Side-chain changes in a nanobody designed against a DUF4258 domain-containing protein

A glutamate set among hydrophobic and aromatic side chains on a β-sheet marks the binding site on the target, a DUF4258 domain-containing protein from an Acidobacteriota bacterium.

Target sequence: MNVLNRIKLKISRGEYNFSDHSIYDKLEIYGLTTEDILNAVSTCESIIKQTNDVRGTRYVILGSTINGMPIEVVCRFYNEKIYFITIYDYE

Starting nanobody (VHH) sequence: QVQLQESGGGLVQAGGSLRLSCTYSGQSFSFVPMGWFRQAPGKERETVATILGGTGATQYADAVKGRFTISRDNAKDTVYLEMNSLKPEDTAVYYCASLRLDGGRLVADNWGQGTQVTVSS

Co-folded model of the target and the binder:
């Protein structure tokens, strides 16, 4: 199973976390909710792997909010869950 | 309307280097995904490298990994392609493009005019 499908499977099983308050701060600034992040993952068809971080491999998902606007979502695997690290809104 | 202009092409010996530049005239460059593409005579245009606006995450075609580097300078509304260890097989017209998300994939939205790169043996 490819990495994107593994991430989508974890999301569908509720095996994810938004533990860092900084992502909630960004969601508030952008006028988004965690549902927009989940939508971006579910609708994404490609993923970019980043291995240049000392804390390990991260994945960049370019997907769409519920309202169809593009966002970049950064996540990683940790303790058998997906941890969402940050987002970038294109608006 | 978005306009793209490439520069920096030319003739170079195998093993040499070139840096291509592409200026973007439009709104909100820093959020626009960008790409370099190339088309050799008699071949289909192919993706060379892409770079995202937010994270700056990059992807490369297998044929150029380790030799080419895409980068962007948001202060100058410019995207670059640094090409090292050039081979005759790299001979092509190189195009800059802005990209957009369509159905979960990045697709070209606007194209530049192209710049010729010729690598002699």
């Amino acid at each position: 199973m490819n990495v994107l499908n593994r991430i989508k499977l974890k999301i569908s099983r509720g095996e994810y976390n938004f533990s860092d308050h900084s992502i909630y701060d960004k969601l508030e600034i952008y006028g988004l909710t965690t549902e927009d992040i989940l939508n971006a993952v579910s609708t994404c068809e490609s993923i970019i792997k980043q291995t240049n971080d000392v804390r390990g491999t991260r994945y960049v998902i370019l997907g769409s909010t519920i309202n169809g606007m593009p966002i970049e979502v950064v996540c990683r695997f940790y303790n058998e869950k997906i941890y969402f690290i940050t987002i970038y809104d294109y608006e | 309307q978005v306009q793209l202009q490439e520069s920096g092409g030319g003739l170079v010996q195998a093993g040499g280097s070139l840096r291509l530049s592409c200026t973007y005239s439009g709104q909100s460059f820093s959020f626009v995904p960008m790409g370099w593409f190339r088309q050799a005579p008699g071949k289909e245009r192919e993706t060379v490298a892409t770079i995202l606006g937010g994270t700056g995450a990059t992807q490369y075609a297998d044929a150029v990994k380790g030799r080419f580097t895409i980068s962007r300078d948001n202060a100058k509304d410019t995207v670059y392609l640094e090409m090292n260890s050039l081979k005759p097989e790299d001979t092509a017209v190189y195009y800059c493009a802005s990209l957009r998300l369509d159905g979960g994939r990045l697709v070209a939205d606007n194209w530049g005019q192209g710049t010729q790169v010729t690598v002699s043996s």

Residues are numbered sequentially along each chain, not by an antibody scheme. All structures are predicted, and every effect reflects a computed assessment of the interface rather than a measurement.

In the starting model, binder Gly54 and Thr55 in CDR2 hydrogen-bond to that glutamate, Glu72, while the rest of the loop covers target Ile48. CDR1 rests against target Tyr90, and CDR3 reaches target Leu62, Pro70 and Glu45. Each trial changes the binder and is compared with the reference, the best design so far.

Trial 1. G54L scores far below the reference. Binder Gly54 bonds to target Glu72 through its backbone, whereas the leucine variant cannot be placed reliably. A branched, nonpolar side chain may be a poor match for this acidic part of the site.

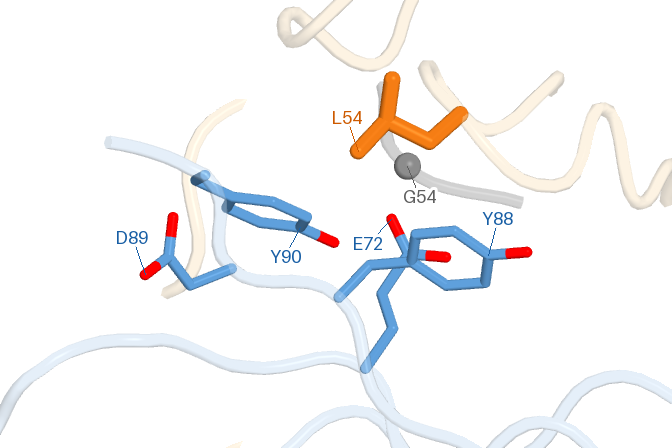
G54L near target Glu72, Tyr88, Asp89 and Tyr90, with the old side chain in gray, the new one in orange and target residues in blue. Throughout, dashed lines are the polar contacts of just the one model drawn; the description keeps to bonds found in a majority of the models.

Trial 2. G54P with G103A underperforms in silico, and its binding mode is uncertain. Proline restricts the backbone and lacks an amide hydrogen, so it may break the bond to target Glu72. Binder Gly103 in CDR3 only grazes target Glu45, but its replacement could also contribute.

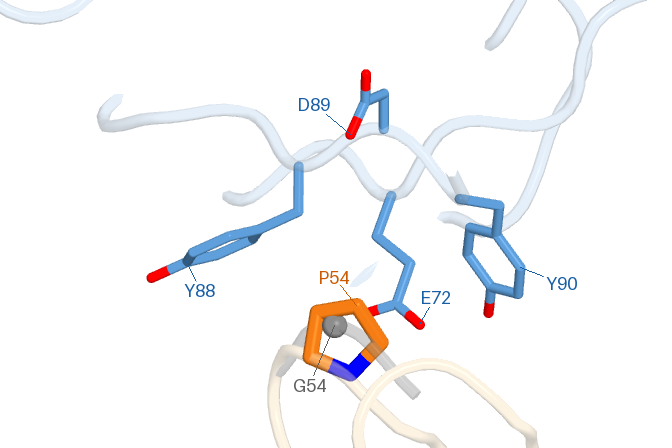
G54P beside target Glu72, Tyr88, Asp89 and Tyr90.

Trial 3. F31R with G54R is predicted to strengthen binding, and both changes enter the reference. Binder Arg54 keeps the backbone bond to target Glu72, lies against Glu72, Tyr88 and Tyr90, and engages Asp89 through a salt bridge and a hydrogen bond to its backbone. In CDR1, Arg31 retains the phenylalanine's contact with target Tyr90 and also reaches Glu91, bonding to its backbone. Elsewhere, binder Leu52 meets target Leu62, and binder Gln59 bonds to the backbone of target Ile47. Long cationic side chains plausibly suit this acidic, aromatic patch, although the trial does not separate their contributions.

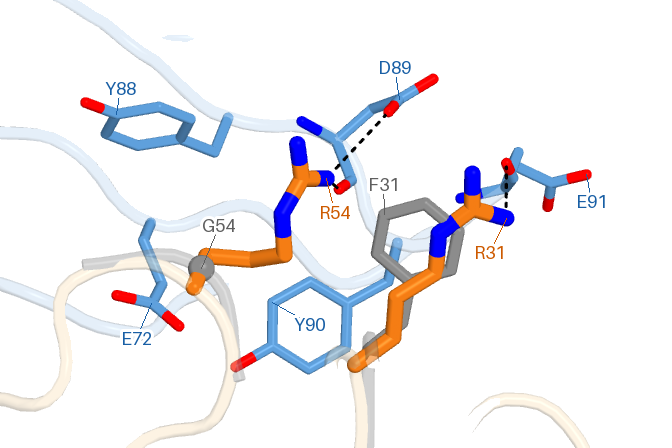
G54R and F31R with target Glu72, Tyr88, Asp89, Tyr90 and Glu91.

Trial 4. A108P is predicted to be harmless, scoring about level with the reference. Neither alanine nor proline at this CDR3 position has a persistent contact with the target, and the change is not kept.

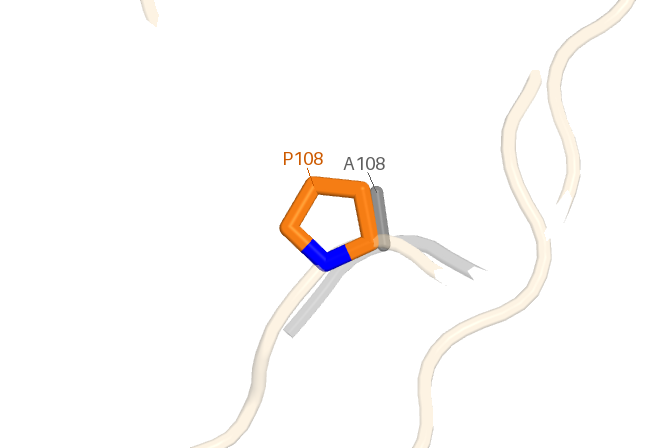
A108P, with no target residue near enough to draw.

Trial 5. R54K is predicted to weaken binding. Lysine preserves the charge, the backbone bond to target Glu72 and the packing against Glu72 and both tyrosines, but loses the salt bridge and hydrogen bond to Asp89. The longer reach and forked tip of arginine appear to matter beyond charge alone.

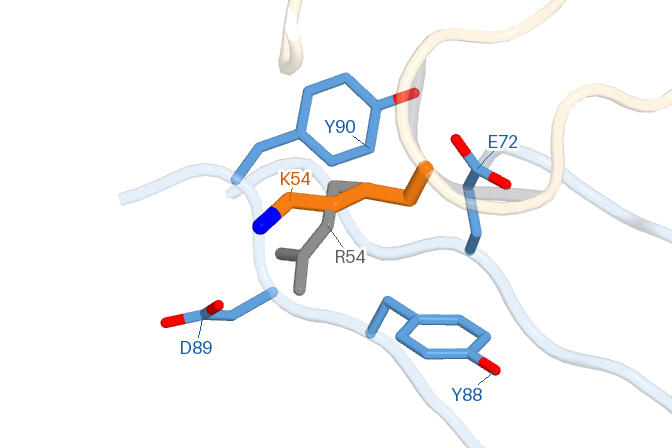
R54K among target Glu72, Tyr88, Asp89 and Tyr90.

Trial 6. T55D with L101G is predicted to destabilize the complex greatly, and no dependable arrangement emerges. In the reference, binder Thr55 hydrogen-bonds to target Glu72 and touches Val60 and Tyr88, while binder Leu101 in CDR3 covers target Leu62, Gly63 and Ser64. Aspartate would put a negative charge beside the glutamate, and glycine would remove a hydrophobic side chain. Either or both could be responsible.

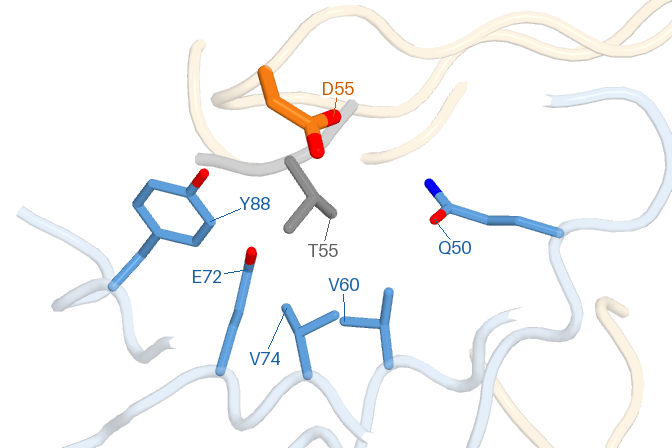
T55D with target Gln50, Val60, Glu72, Val74 and Tyr88.

Trial 7. R54W with L101Q scores below the reference. Of the arginine's contacts, tryptophan retains only those with target Tyr88 and the Asp89 backbone, and binder Thr55 trades target Glu72 for a backbone bond to Gln50. Binder Gln101 stays on target Leu62 and adds hydrogen bonds to Tyr90 and the backbones of Gly63 and Ile71. These gains apparently fail to offset losing the Glu72 bonds and the Asp89 salt bridge, though the effect of glutamine alone is unknown.

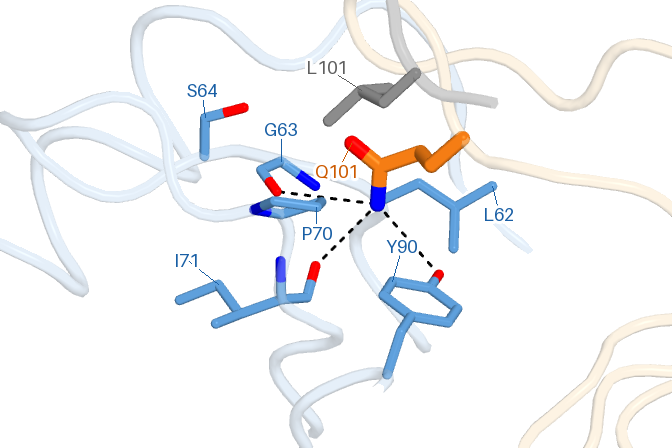
L101Q with target Leu62, Gly63, Ser64, Pro70, Ile71 and Tyr90.

Trial 8. R54H underperforms by a wide margin in silico. Like tryptophan, histidine keeps contact with target Tyr88 and the Asp89 backbone but gives up Glu72, Tyr90 and the salt bridge. Binder Thr55 also loses its packing and backbone bond with target Glu72, suggesting that a short, mostly neutral ring unsettles its neighbor as well.

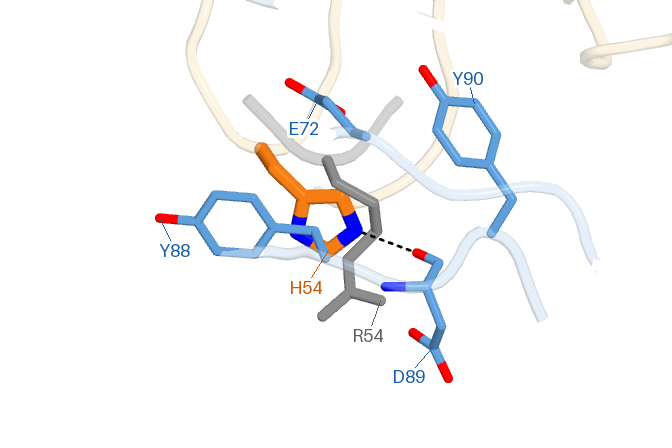
R54H next to target Glu72, Tyr88, Asp89 and Tyr90.

Trial 9. P33V outperforms the reference in silico and is carried forward. Proline and valine at this CDR1 position both lie against target Tyr90, so the contacts do not explain the gain. Valine may preserve a small hydrophobic contact while relaxing the backbone.

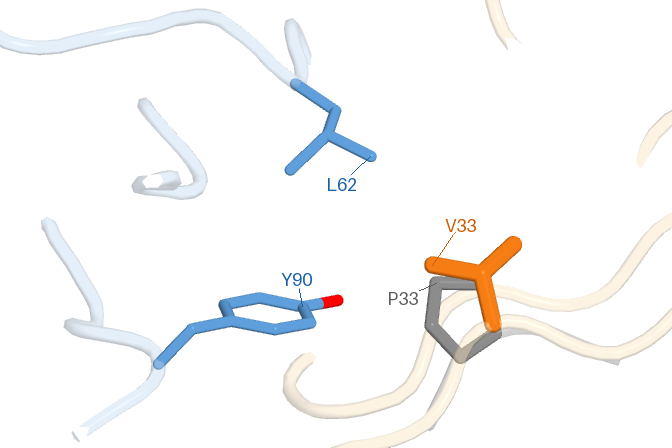
P33V near target Leu62 and Tyr90.

Trial 10. D109A is predicted to be very harmful. Neither residue at this CDR3 position consistently touches the target, yet contacts shift elsewhere. Binder Arg31 leaves target Tyr90 and forms a salt bridge with Glu91, and binder Gly53 loses its backbone bond to target Tyr90. The aspartate may act indirectly, by supporting the shape of the binding loops.

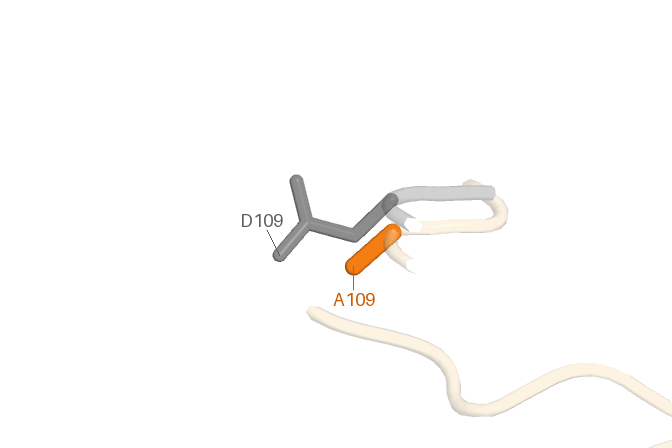
D109A, with no target residue within drawing range.

Trial 11. R105Y is predicted to weaken binding. Binder Arg105 in CDR3 forms a salt bridge with target Glu45, a loop residue. Tyrosine still touches that glutamate and hydrogen-bonds to it, but a neutral donor probably does not replace the charge pairing. Binder Arg31 also loses contact with target Tyr90.

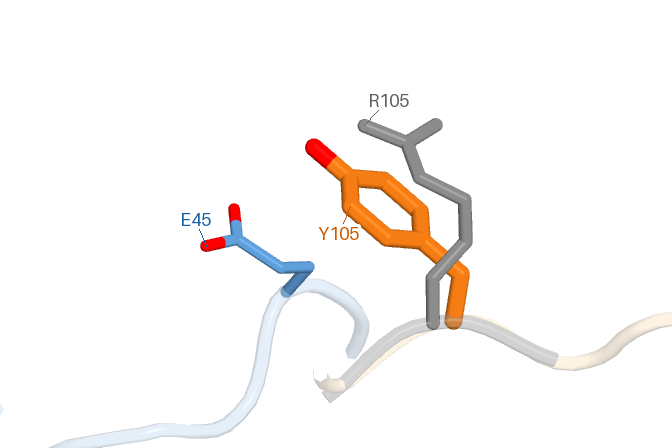
R105Y beside target Glu45.

Trial 12. R54F scores far below the reference. Phenylalanine maintains the backbone bond to target Glu72 and lies against Glu72, Tyr88, Asp89 and Tyr90, but its ring can form neither of the arginine's polar links to Asp89. Filling the space appears insufficient.

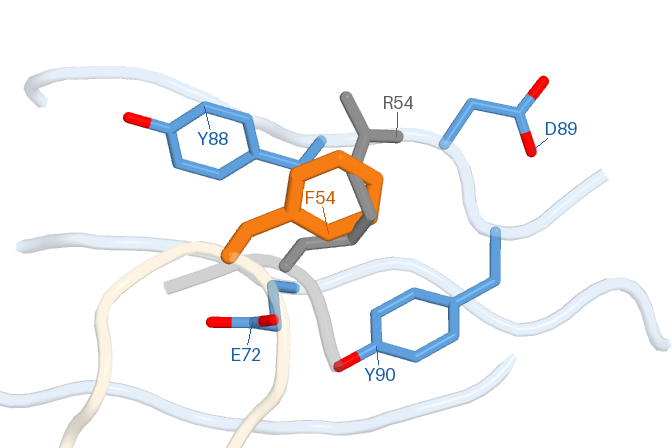
R54F among target Glu72, Tyr88, Asp89 and Tyr90.

Trial 13. T55N is predicted to destabilize the complex severely, leaving the binder's placement unresolved. Threonine offers a hydroxyl suited to target Glu72 and a methyl group suited to Val60 and Tyr88. Asparagine can hydrogen-bond, but is probably too long and too polar to fill both roles.

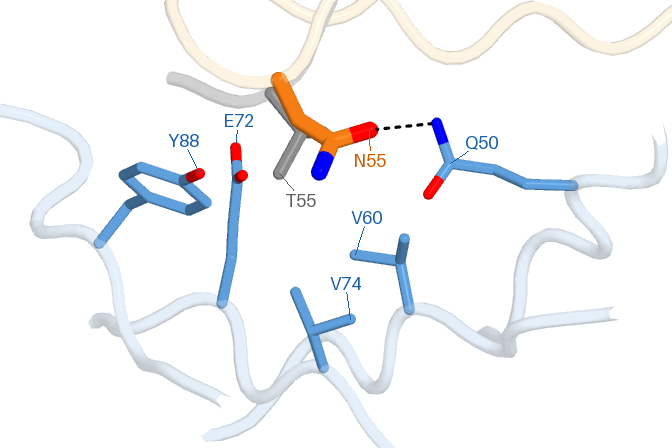
T55N with target Gln50, Val60, Glu72, Val74 and Tyr88.

Trial 14. G104I greatly underperforms in silico. Binder Gly104 in CDR3 makes a backbone-to-backbone hydrogen bond with target Glu45. Isoleucine touches target Thr43 and Glu45 but loses that bond, perhaps because its bulk prevents the close approach or backbone shape that glycine allows.

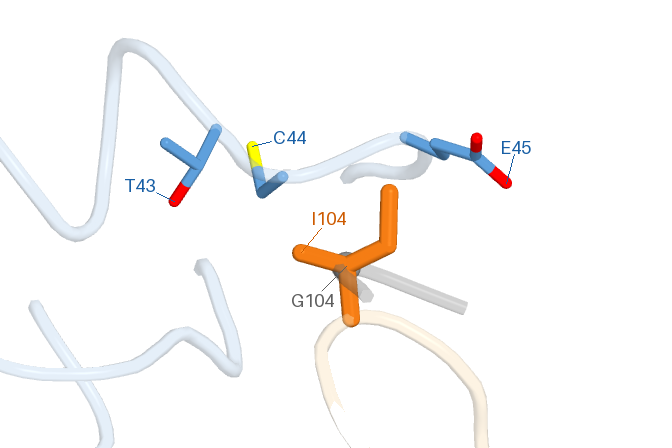
G104I near target Thr43, Cys44 and Glu45.

Trial 15. V32P is predicted to stabilize the complex and joins the reference. Neither residue holds a lasting contact with the target, but the surrounding CDR1 contacts change. Binder Phe29 settles against target Met69, Pro70 and Tyr90, while binder Arg31 releases target Tyr90 and Glu91. Proline may favor a loop shape that presents the phenylalanine to this hydrophobic patch.

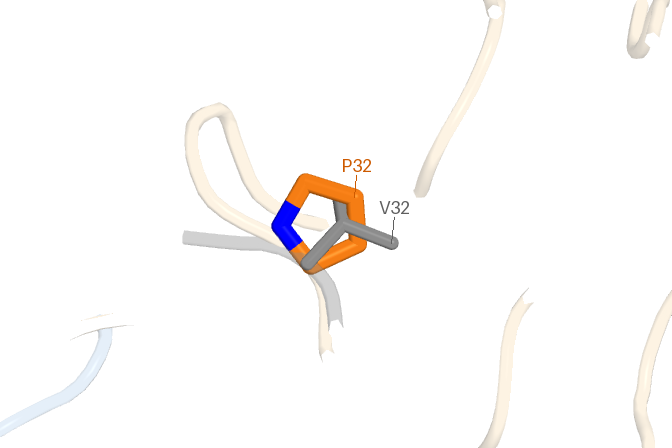
V32P, with no target residue close enough to show.

Trial 16. R54K with A57M scores far below the reference, and the model offers no reliable docking geometry. Binder Arg54 bonds to target Asp89 in the reference, a link that lysine failed to keep in trial 5. Binder Ala57 in CDR2 sits against target Ile48 and Val60, where methionine may be too large, although its share of the loss is not isolated.

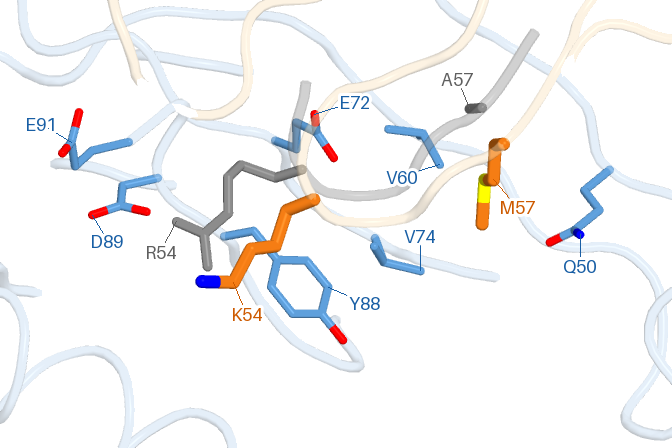
R54K and A57M with target residues including Gln50, Val60, Glu72, Tyr88 and Asp89.

Trial 17. A57I is predicted to weaken binding sharply. The alanine's contacts with target Ile48 and Val60 give way to a complex too uncertain to interpret. Because isoleucine is also hydrophobic, crowding against the sheet is a likelier cause than mismatched polarity.

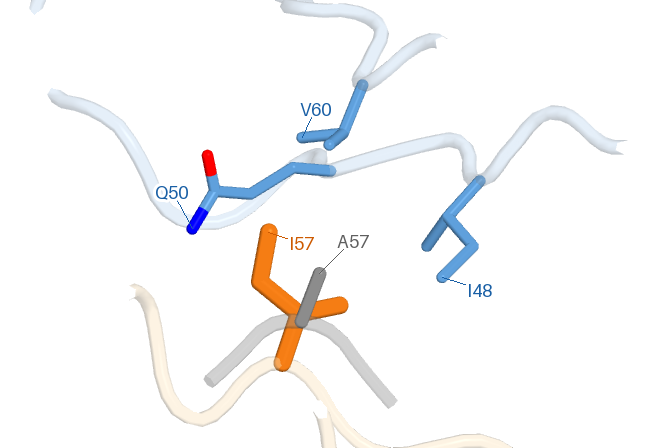
A57I beside target Ile48, Gln50 and Val60.

The best design overall is that of trial 15, which carries F31R, V32P, P33V and G54R. It scores far above the starting nanobody, and its interface is predicted with confidence.

Final sequence: QVQLQESGGGLVQAGGSLRLSCTYSGQSFSRPVMGWFRQAPGKERETVATILGRTGATQYADAVKGRFTISRDNAKDTVYLEMNSLKPEDTAVYYCASLRLDGGRLVADNWGQGTQVTVSS

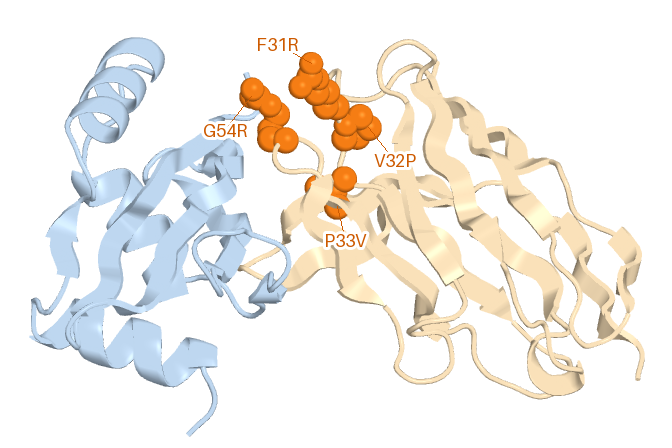
The final complex, with the target in pale blue, the binder in pale orange and side chains that differ from the start as orange spheres.

Against this target, the predictions favor a CDR2 whose backbone at positions 53 to 55 hydrogen-bonds to target Glu72. Binder position 54 is best served by arginine, which lies along target Tyr88 and Tyr90 and pairs with Asp89. Position 55 favors threonine, and position 57 a small side chain against target Ile48 and Val60. In CDR3, the preferred partners for target Glu45 are Gly104 and Arg105, while binder Leu101 and Leu106 cover target Leu62, though neither leucine is tested alone. In CDR1, Pro32 and Val33 are favored, with binder Phe29 on target Met69, Pro70 and Tyr90; the separate value of binder Arg31 is unresolved. The predictions disfavor lysine, rings or leucine at binder position 54, asparagine and possibly aspartate at 55, added bulk at 57 or 104, and tyrosine at 105. They also favor keeping binder Asp109, even though it makes no lasting contact with the target.